Q: Which surface of the target does the binder cover?

A: The target is an ATP-binding protein from Beutenbergiaceae. The binder, an 89-residue minibinder, lies across several of its helices and the adjoining loops, where nonpolar patches mix with charged side chains. The structures and outcomes discussed here all come from modelling, and none has been checked by experiment.

Q: These are the sequences.

Target: MSVVMMCGPSGSGKSTFARTLERDGAVRLSFDVALHERGLTPLTTPPDVMAEVDADLRTRLADLVAGGRDVVLDLTFSTRAMRAEWRALIRTTGVEPVTVYLEVPRPELERRLARRGGAGADDVALTPEQIREHLDTFEPPTADEGPLRIVRQEEPTH

Starting binder: MEGLSRRERRKEIAYLLLFHLMMRQKNGYGVGDAGFDVVAEFYKKIMSPDFIKIVLELREEVLRDIRELKEEWAAGRDPLDFVERRRRR

A model of the two together, with the target as the first chain:
Amino acid sequence: MSVVMMCGPSGSGKSTFARTLERDGAVRLSFDVALHERGLTPLTTPPDVMAEVDADLRTRLADLVAGGRDVVLDLTFSTRAMRAEWRALIRTTGVEPVTVYLEVPRPELERRLARRGGAGADDVALTPEQIREHLDTFEPPTADEGPLRIVRQEEPTH
Amino acid sequence: MEGLSRRERRKEIAYLLLFHLMMRQKNGYGVGDAGFDVVAEFYKKIMSPDFIKIVLELREEVLRDIRELKEEWAAGRDPLDFVERRRRR
């Protein structure tokens, strides 16, 4: 069995990729989905509820791995610290997780994020400053963190 | 903020903001200026203008704390322990 940690900034296509693994039999765990099931969004969720959902996802992960299921963690995994914490947790189950990093050129991410709220997307459109901060604070993974698969998406010619 | 001095209210609000941002960071959401704005807007909908005035006064202090929390977390320490130490300070 396997555990995949999806990695990439907003707009990189993590959920689309994670859903392909889900269709192939993996259980997809998503913080955003767990909030949605409670009628909440990342903008409306009280912090004690965030803590409750976080703990629930960690418990569900442990149970699924113990049950022999493949798991894809459809979380942002935006920082080295977050990835290290989750990797340590997963290793206690005897599984070595693989980080799947969706690498998209920054201009393409900026275009996708700027269009997000107007194309039938579920997300609120970000200001240029919000986009810049989001992308500037994202920490690309490196191989010294553990097993890493890079999925590249080339910048469009236009 | 029943019965608390202004200094005590400020400390409790700083704790709430830092805990909120810690939970956002632990789940991969932003915690810089934009992340702070999300948290401030959350409280603006449910708290008094006086509460929000203190939130905005605390912005730079809390952003410094969350950056330090990130370093503590990267060093392998539990970010909740950091938040609880700052509350007791």
């Amino acid at each position: 069995m396997s555990v995949v940690m999806m990695c990439g900034p907003s707009g990189s296509g993590k959920s689309t990729f994670a859903r392909t693994l889900e269709r192939d039999g993996a259980v997809r765990l998503s913080f955003d989905v767990a909030l949605h099931e409670r009628g909440l969004t990342p903008l409306t969720t009280p912090p004690d509820v965030m803590a409750e959902v976080d703990a629930d996802l960690r418990t569900r992960l442990a149970d699924l791995v113990a049950g022999g299921r493949d798991v894809v963690l459809d979380l942002t995994f935006s920082t080295r610290a977050m990835r290290a914490e989750w990797r340590a947790l997963i290793r206690t189950t005897g599984v070595e997780p693989v980080t799947v990093y969706l690498e998209v050129p920054r201009p393409e991410l900026e275009r996708r994020l700027a269009r997000r709220g107007g194309a039938g997307a579920d997300d609120v459109a970000l200001t240029p400053e919000q986009i810049r901060e989001h992308l500037d604070t994202f920490e690309p993974p490196t191989a010294d963190e553990g097993p890493l698969r890079i999925v590249r998406q080339e910048e469009p010619t236009h | 903020m029943e019965g608390l001095s202004r200094r005590e209210r400020r400390k409790e609000i700083a704790y709430l903001l830092l805990f909120h941002l810690m939970m956002r960071q632990k789940n991969g959401y932003g915690v810089g200026d934009a992340g702070f704005d999300v948290v401030a807007e959350f409280y603006k909908k449910i708290m008094s203008p006086d509460f929000i005035k203190i939130v905005l006064e605390l912005r730079e202090e809390v952003l410094r704390d969350i950056r330090e929390l990130k370093e503590e977390w990267a060093a392998g320490r539990d970010p909740l322990d950091f938040v609880e130490r700052r509350r007791r300070r």

The starting binder is the reference, and each round mutates the best design so far. What does Q25F do?

A: Gln25, in the binder's first helix, only grazes the target's Met82. The mutation is predicted to destabilize the complex greatly, and no reliable binding pose emerges. So slight an original contact does not explain the loss.

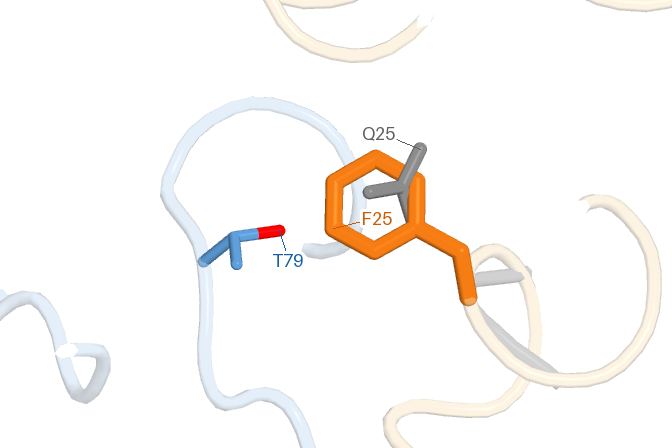
Q25F near the target's Thr79, with the old side chain gray, the new one orange and target residues blue. These views use one predicted model apiece and draw its polar contacts as dashes; a bond that most other predictions lack is treated as absent in the text.

Q: What about Y29L+K70N?

A: Tyr29, in the loop after the binder's first helix, rests against the target's Phe31 and Pro42 and hydrogen-bonds to its Asp32. Lys70, in the binder's third helix, forms a salt bridge with the target's Glu139. The variant ranks lower, with an uncertain pose. Losing the ring, the charge or both could be responsible.

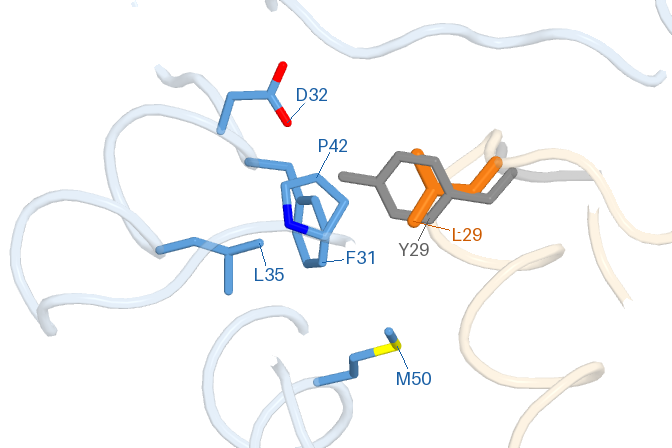
Y29L with the target's Phe31, Asp32, Leu35, Pro42 and Met50.

Q: And Y29I+A34I?

A: Tyr29 is replaced again, along with Ala34 in the binder's second helix, which touches the target's Gln130 and makes a backbone hydrogen bond to its Glu133. This is a far poorer predicted binder that the model cannot place with confidence. Branched side chains may fit badly at either site.

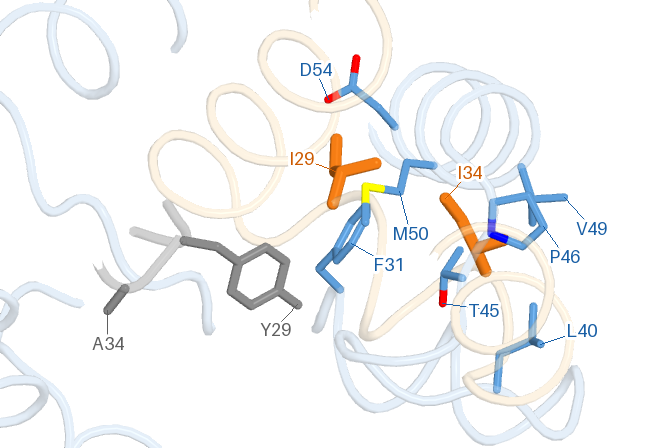
Y29I+A34I laid onto the reference pose, near target residues including Phe31, Pro46 and Met50.

Q: How does Y29F fare?

A: It removes only the hydroxyl that Tyr29 offers the target's Asp32. The variant ranks about level with the reference, which stays. Phenylalanine still meets the target's Phe31 and Pro42, suggesting that ring packing matters more here than the lost hydrogen bond.

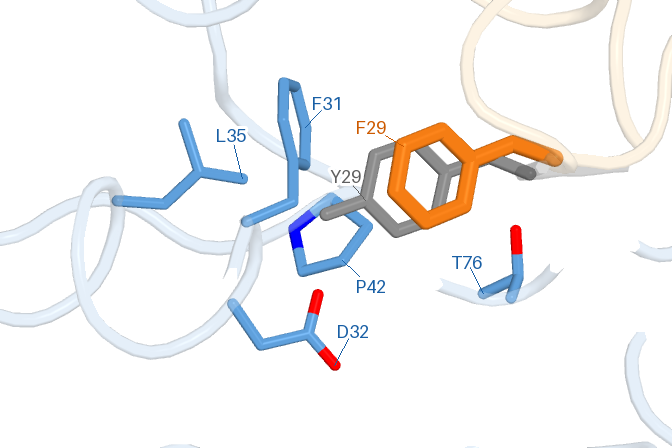
Y29F with the target's Phe31, Asp32, Leu35, Pro42 and Thr76.

Q: What happens with K26W?

A: Lys26, in the binder's first helix, pairs with the target's Glu85 but also sits near its like-charged Arg58. With tryptophan, the design is much less likely to bind, by the model, and has no dependable pose. Any relief from repulsion is probably outweighed by the lost salt bridge or the added bulk.

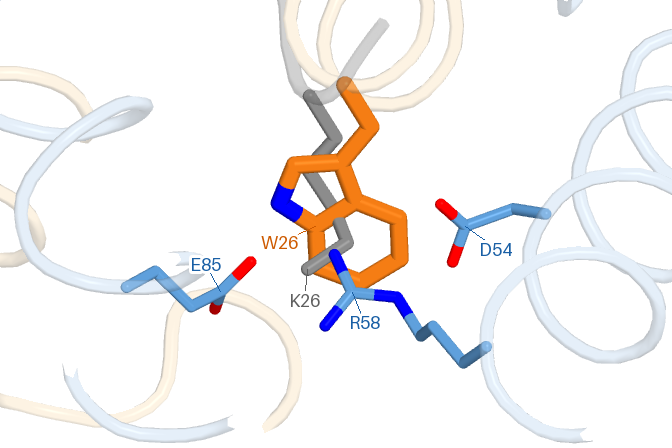
K26W laid onto the reference pose, with the target's Asp54, Arg58 and Glu85.

Q: What does F19Y do?

A: Phe19, in the binder's first helix, lies against the target's Pro47. Adding a hydroxyl drops the design far down the ranking and leaves its pose unresolved. The polar group may lack room or a partner, though the contacts do not settle this.

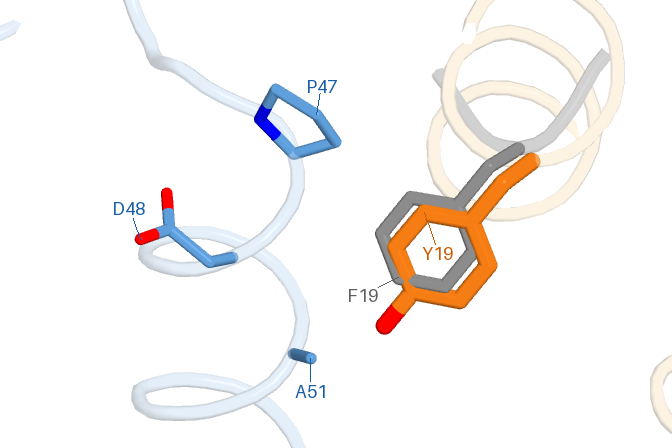
F19Y with the target's Pro47, Asp48 and Ala51.

Q: And F19L+M23I?

A: Besides Phe19 on the target's Pro47, this changes the binder's Met23, a turn further along, which covers the target's Met50 and Ala51. The pair is predicted to destabilize the complex severely, with no convincing pose. Both replacements are nonpolar, so shape may matter on this patch.

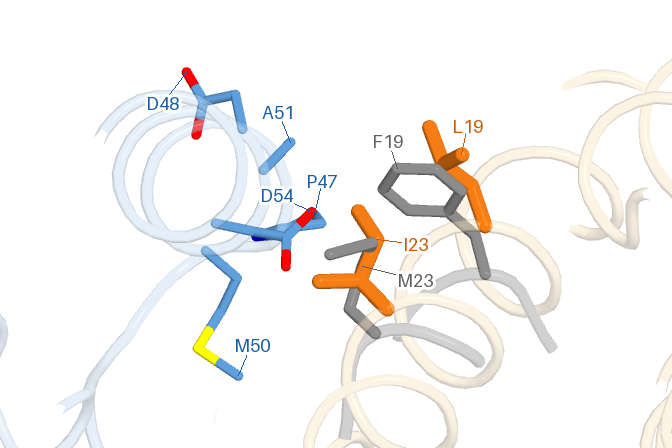
F19L+M23I with the target's Pro47, Asp48, Met50, Ala51 and Asp54.

Q: How about F19H+R24Q?

A: Phe19's contact with the target's Pro47 is again involved, as is the binder's Arg24, which leans on the target's Met50. The result is a much poorer predicted binder without a settled pose. Histidine is more polar than phenylalanine and glutamine shorter than arginine, so either could weaken packing.

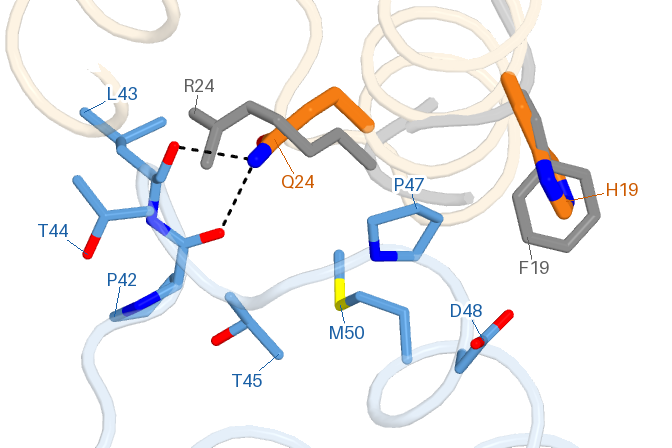
F19H+R24Q near target residues including Pro42, Pro47 and Met50.

Q: What comes of F42M?

A: Phe42, in the binder's second helix, sits on the target's Thr44 and Pro46. The variant ranks lower. Methionine keeps that packing, and elsewhere the binder's His20, Asn27 and Tyr29 gain contacts with the target's Thr45, Thr76 and Met50, respectively. However, the binder's Trp73 loses its hydrogen bond to the target's Glu85. That loss may contribute, or a rigid ring may suit this loop better than a flexible chain.

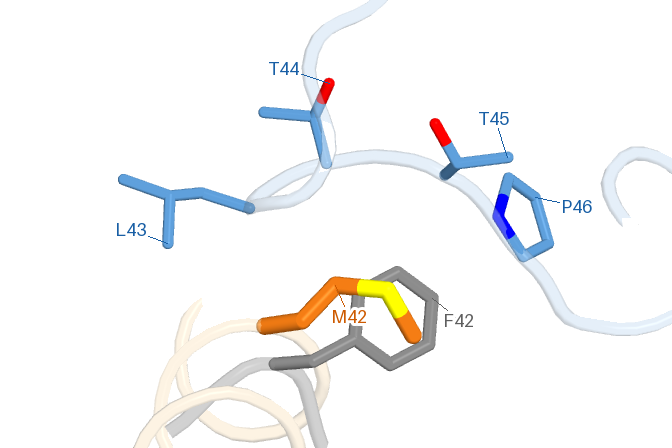
F42M with the target's Leu43, Thr44, Thr45 and Pro46.

Q: What about G28H?

A: Gly28, in the binder's loop, makes a backbone hydrogen bond to the target's Ser78. By the model, histidine makes binding far less likely, and the pose becomes unreliable. The close backbone approach may leave no room for a side chain.

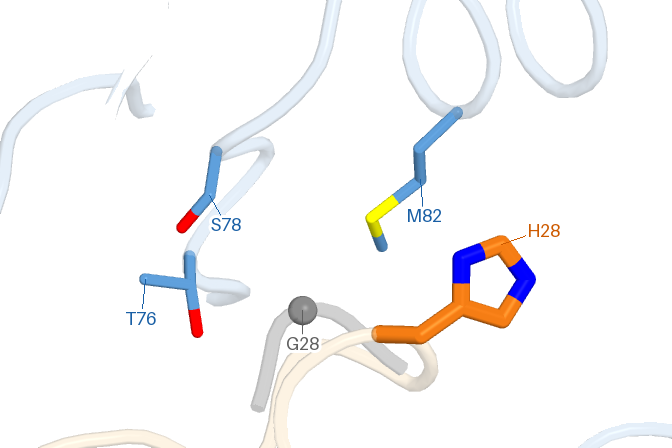
G28H with the target's Thr76, Ser78 and Met82.

Q: And G28L?

A: This puts a nonpolar side chain on the same backbone link to the target's Ser78. It too ranks far lower, with no trustworthy pose. Since two different chemistries fare alike, the site probably needs glycine's small size or backbone freedom.

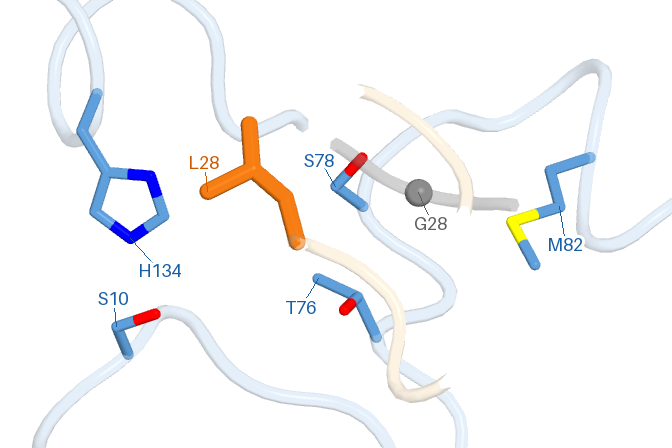
G28L laid onto the reference pose, near target residues including Thr76, Ser78 and Met82.

Q: What does A34V do?

A: The binder's Ala34 nestles against the target's Gln130, its backbone bonded to Glu133 of the same target helix. Valine is predicted to destabilize the complex sharply, and the model finds no firm placement. A branched side chain probably crowds this spot, which could also explain the Y29I+A34I result.

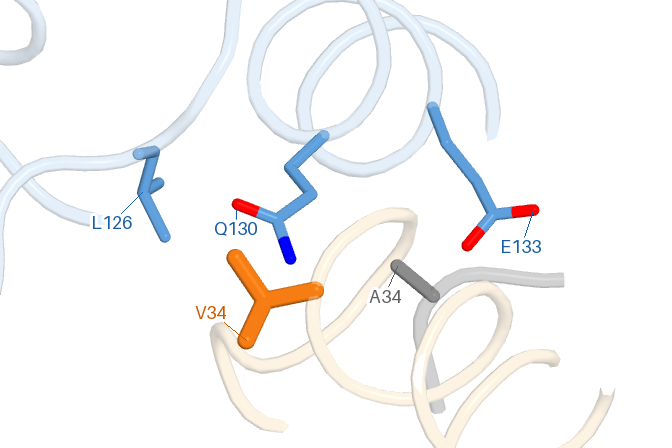
A34V laid onto the reference pose, with the target's Leu126, Gln130 and Glu133.

Q: How does M23I do alone?

A: The binder's Met23 spans the target's Met50 and Ala51. Isoleucine gives a far poorer predicted binder whose pose is in doubt. Methionine's longer, unbranched chain probably fits better. This mutation alone could account for the F19L+M23I result, leaving the effect of leucine unknown.

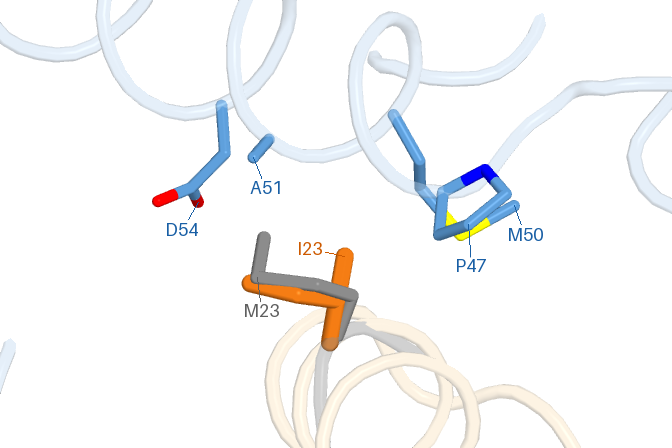
M23I with the target's Pro47, Met50, Ala51 and Asp54.

Q: What happens with G30P?

A: Gly30, in the binder's loop, has no lasting contact with the target. Proline is predicted to stabilize the complex greatly, and this variant becomes the reference. Its ring settles against the target's Glu133 and His134. The binder's Asn27 and Gly32 gain backbone hydrogen bonds to the target's Thr76 and Glu133, respectively, and its Tyr29 now touches that threonine. The binder's Asp33 also no longer has its charge close to the target's Glu133. Proline probably both fills empty space and stiffens the loop in a shape that suits the target.

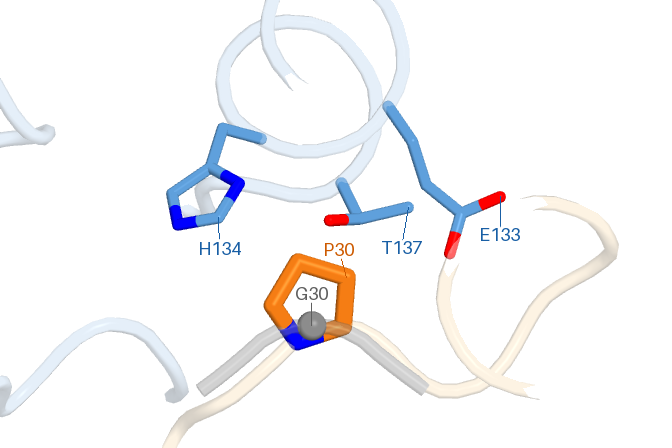
G30P with the target's Glu133, His134 and Thr137.

Q: What does N27Q+F42Y do on that background?

A: Asn27, at the end of the binder's first helix, touches the target's Phe31 and bonds through the backbone to its Thr76. The binder's Phe42 rests on the target's Thr44 and Pro46. The pair makes a better predicted binder, and both mutations join G30P in the reference. Gln27 keeps the old contacts and adds a hydrogen bond to the target's Asp54, while Tyr42 retains the target's Pro46 but leaves its Thr44. Glutamine's longer reach is a plausible cause, but neither mutation appears alone, so the credit cannot be assigned.

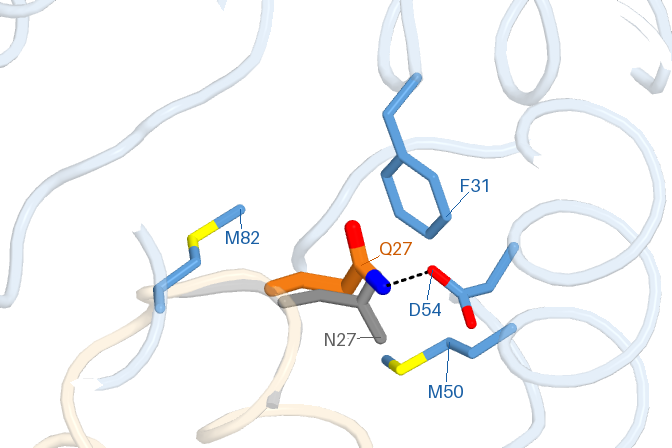
N27Q with the target's Phe31, Met50, Asp54 and Met82.

Q: And A34S+V38D?

A: The binder's Ala34 now touches the target's Glu129, Gln130 and Glu133, and its Val38 lies against the target's Leu43. The variant is about as likely to bind, by the model, so the reference stays. Ser34 keeps the backbone bond and trades its packing for a further hydrogen bond to the target's Glu133, while Asp38 still meets the target's Leu43. Serine may be small enough to fit where valine is not, though the two mutations could be offsetting each other.

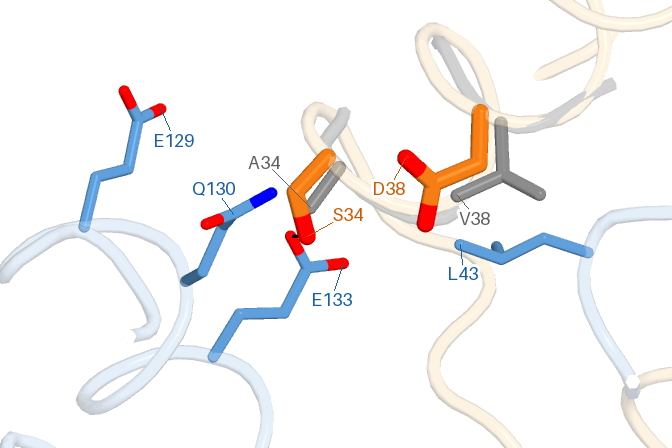
A34S+V38D with the target's Leu43, Glu129, Gln130 and Glu133.

Q: Which design is best overall?

A: The one carrying N27Q+G30P+F42Y. It ranks far higher than the start, and its interface is predicted with confidence.

Final binder: MEGLSRRERRKEIAYLLLFHLMMRQKQGYPVGDAGFDVVAEYYKKIMSPDFIKIVLELREEVLRDIRELKEEWAAGRDPLDFVERRRRR

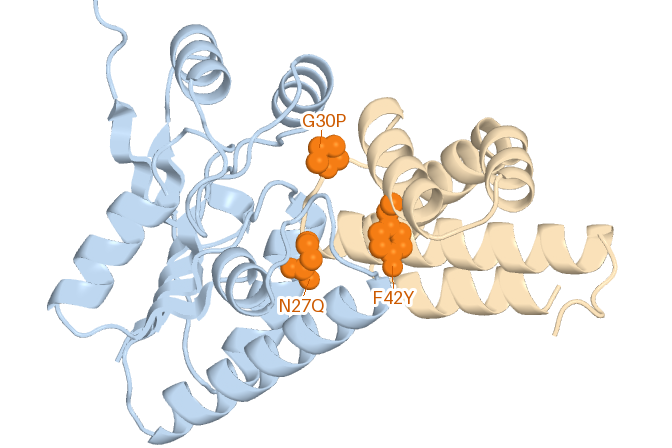
The whole final complex, target pale blue and binder pale orange, with the side chains changed by N27Q+G30P+F42Y as orange spheres.

Q: What does this target want from a binder?

A: The predictions favor a closely fitted binder loop, with glycine at 28 beside the target's Ser78, an aromatic ring at 29 against its Phe31 and Pro42, and proline at 30 against its Glu133 and His134. Proline brings the clearest gain. The binder backbone just beyond bonds to the target's Glu133, and position 34 seems to need a small residue.

On the binder's first helix, they favor Phe19 and Met23 over the target's Pro47, Met50 and Ala51, and Lys26 opposite its Glu85. Gln27, reaching the target's Asp54, and Tyr42, on its Pro46, are supported as a pair. The binder's Lys70 and Trp73 engage the target's Glu139 and its Ala81, Met82 and Glu85, respectively, though their separate contributions are untested.

In the binder, the predictions argue against large side chains at 28, bulky aromatics at 25 and 26, branching at 23 and 34, tyrosine at 19 and methionine at 42.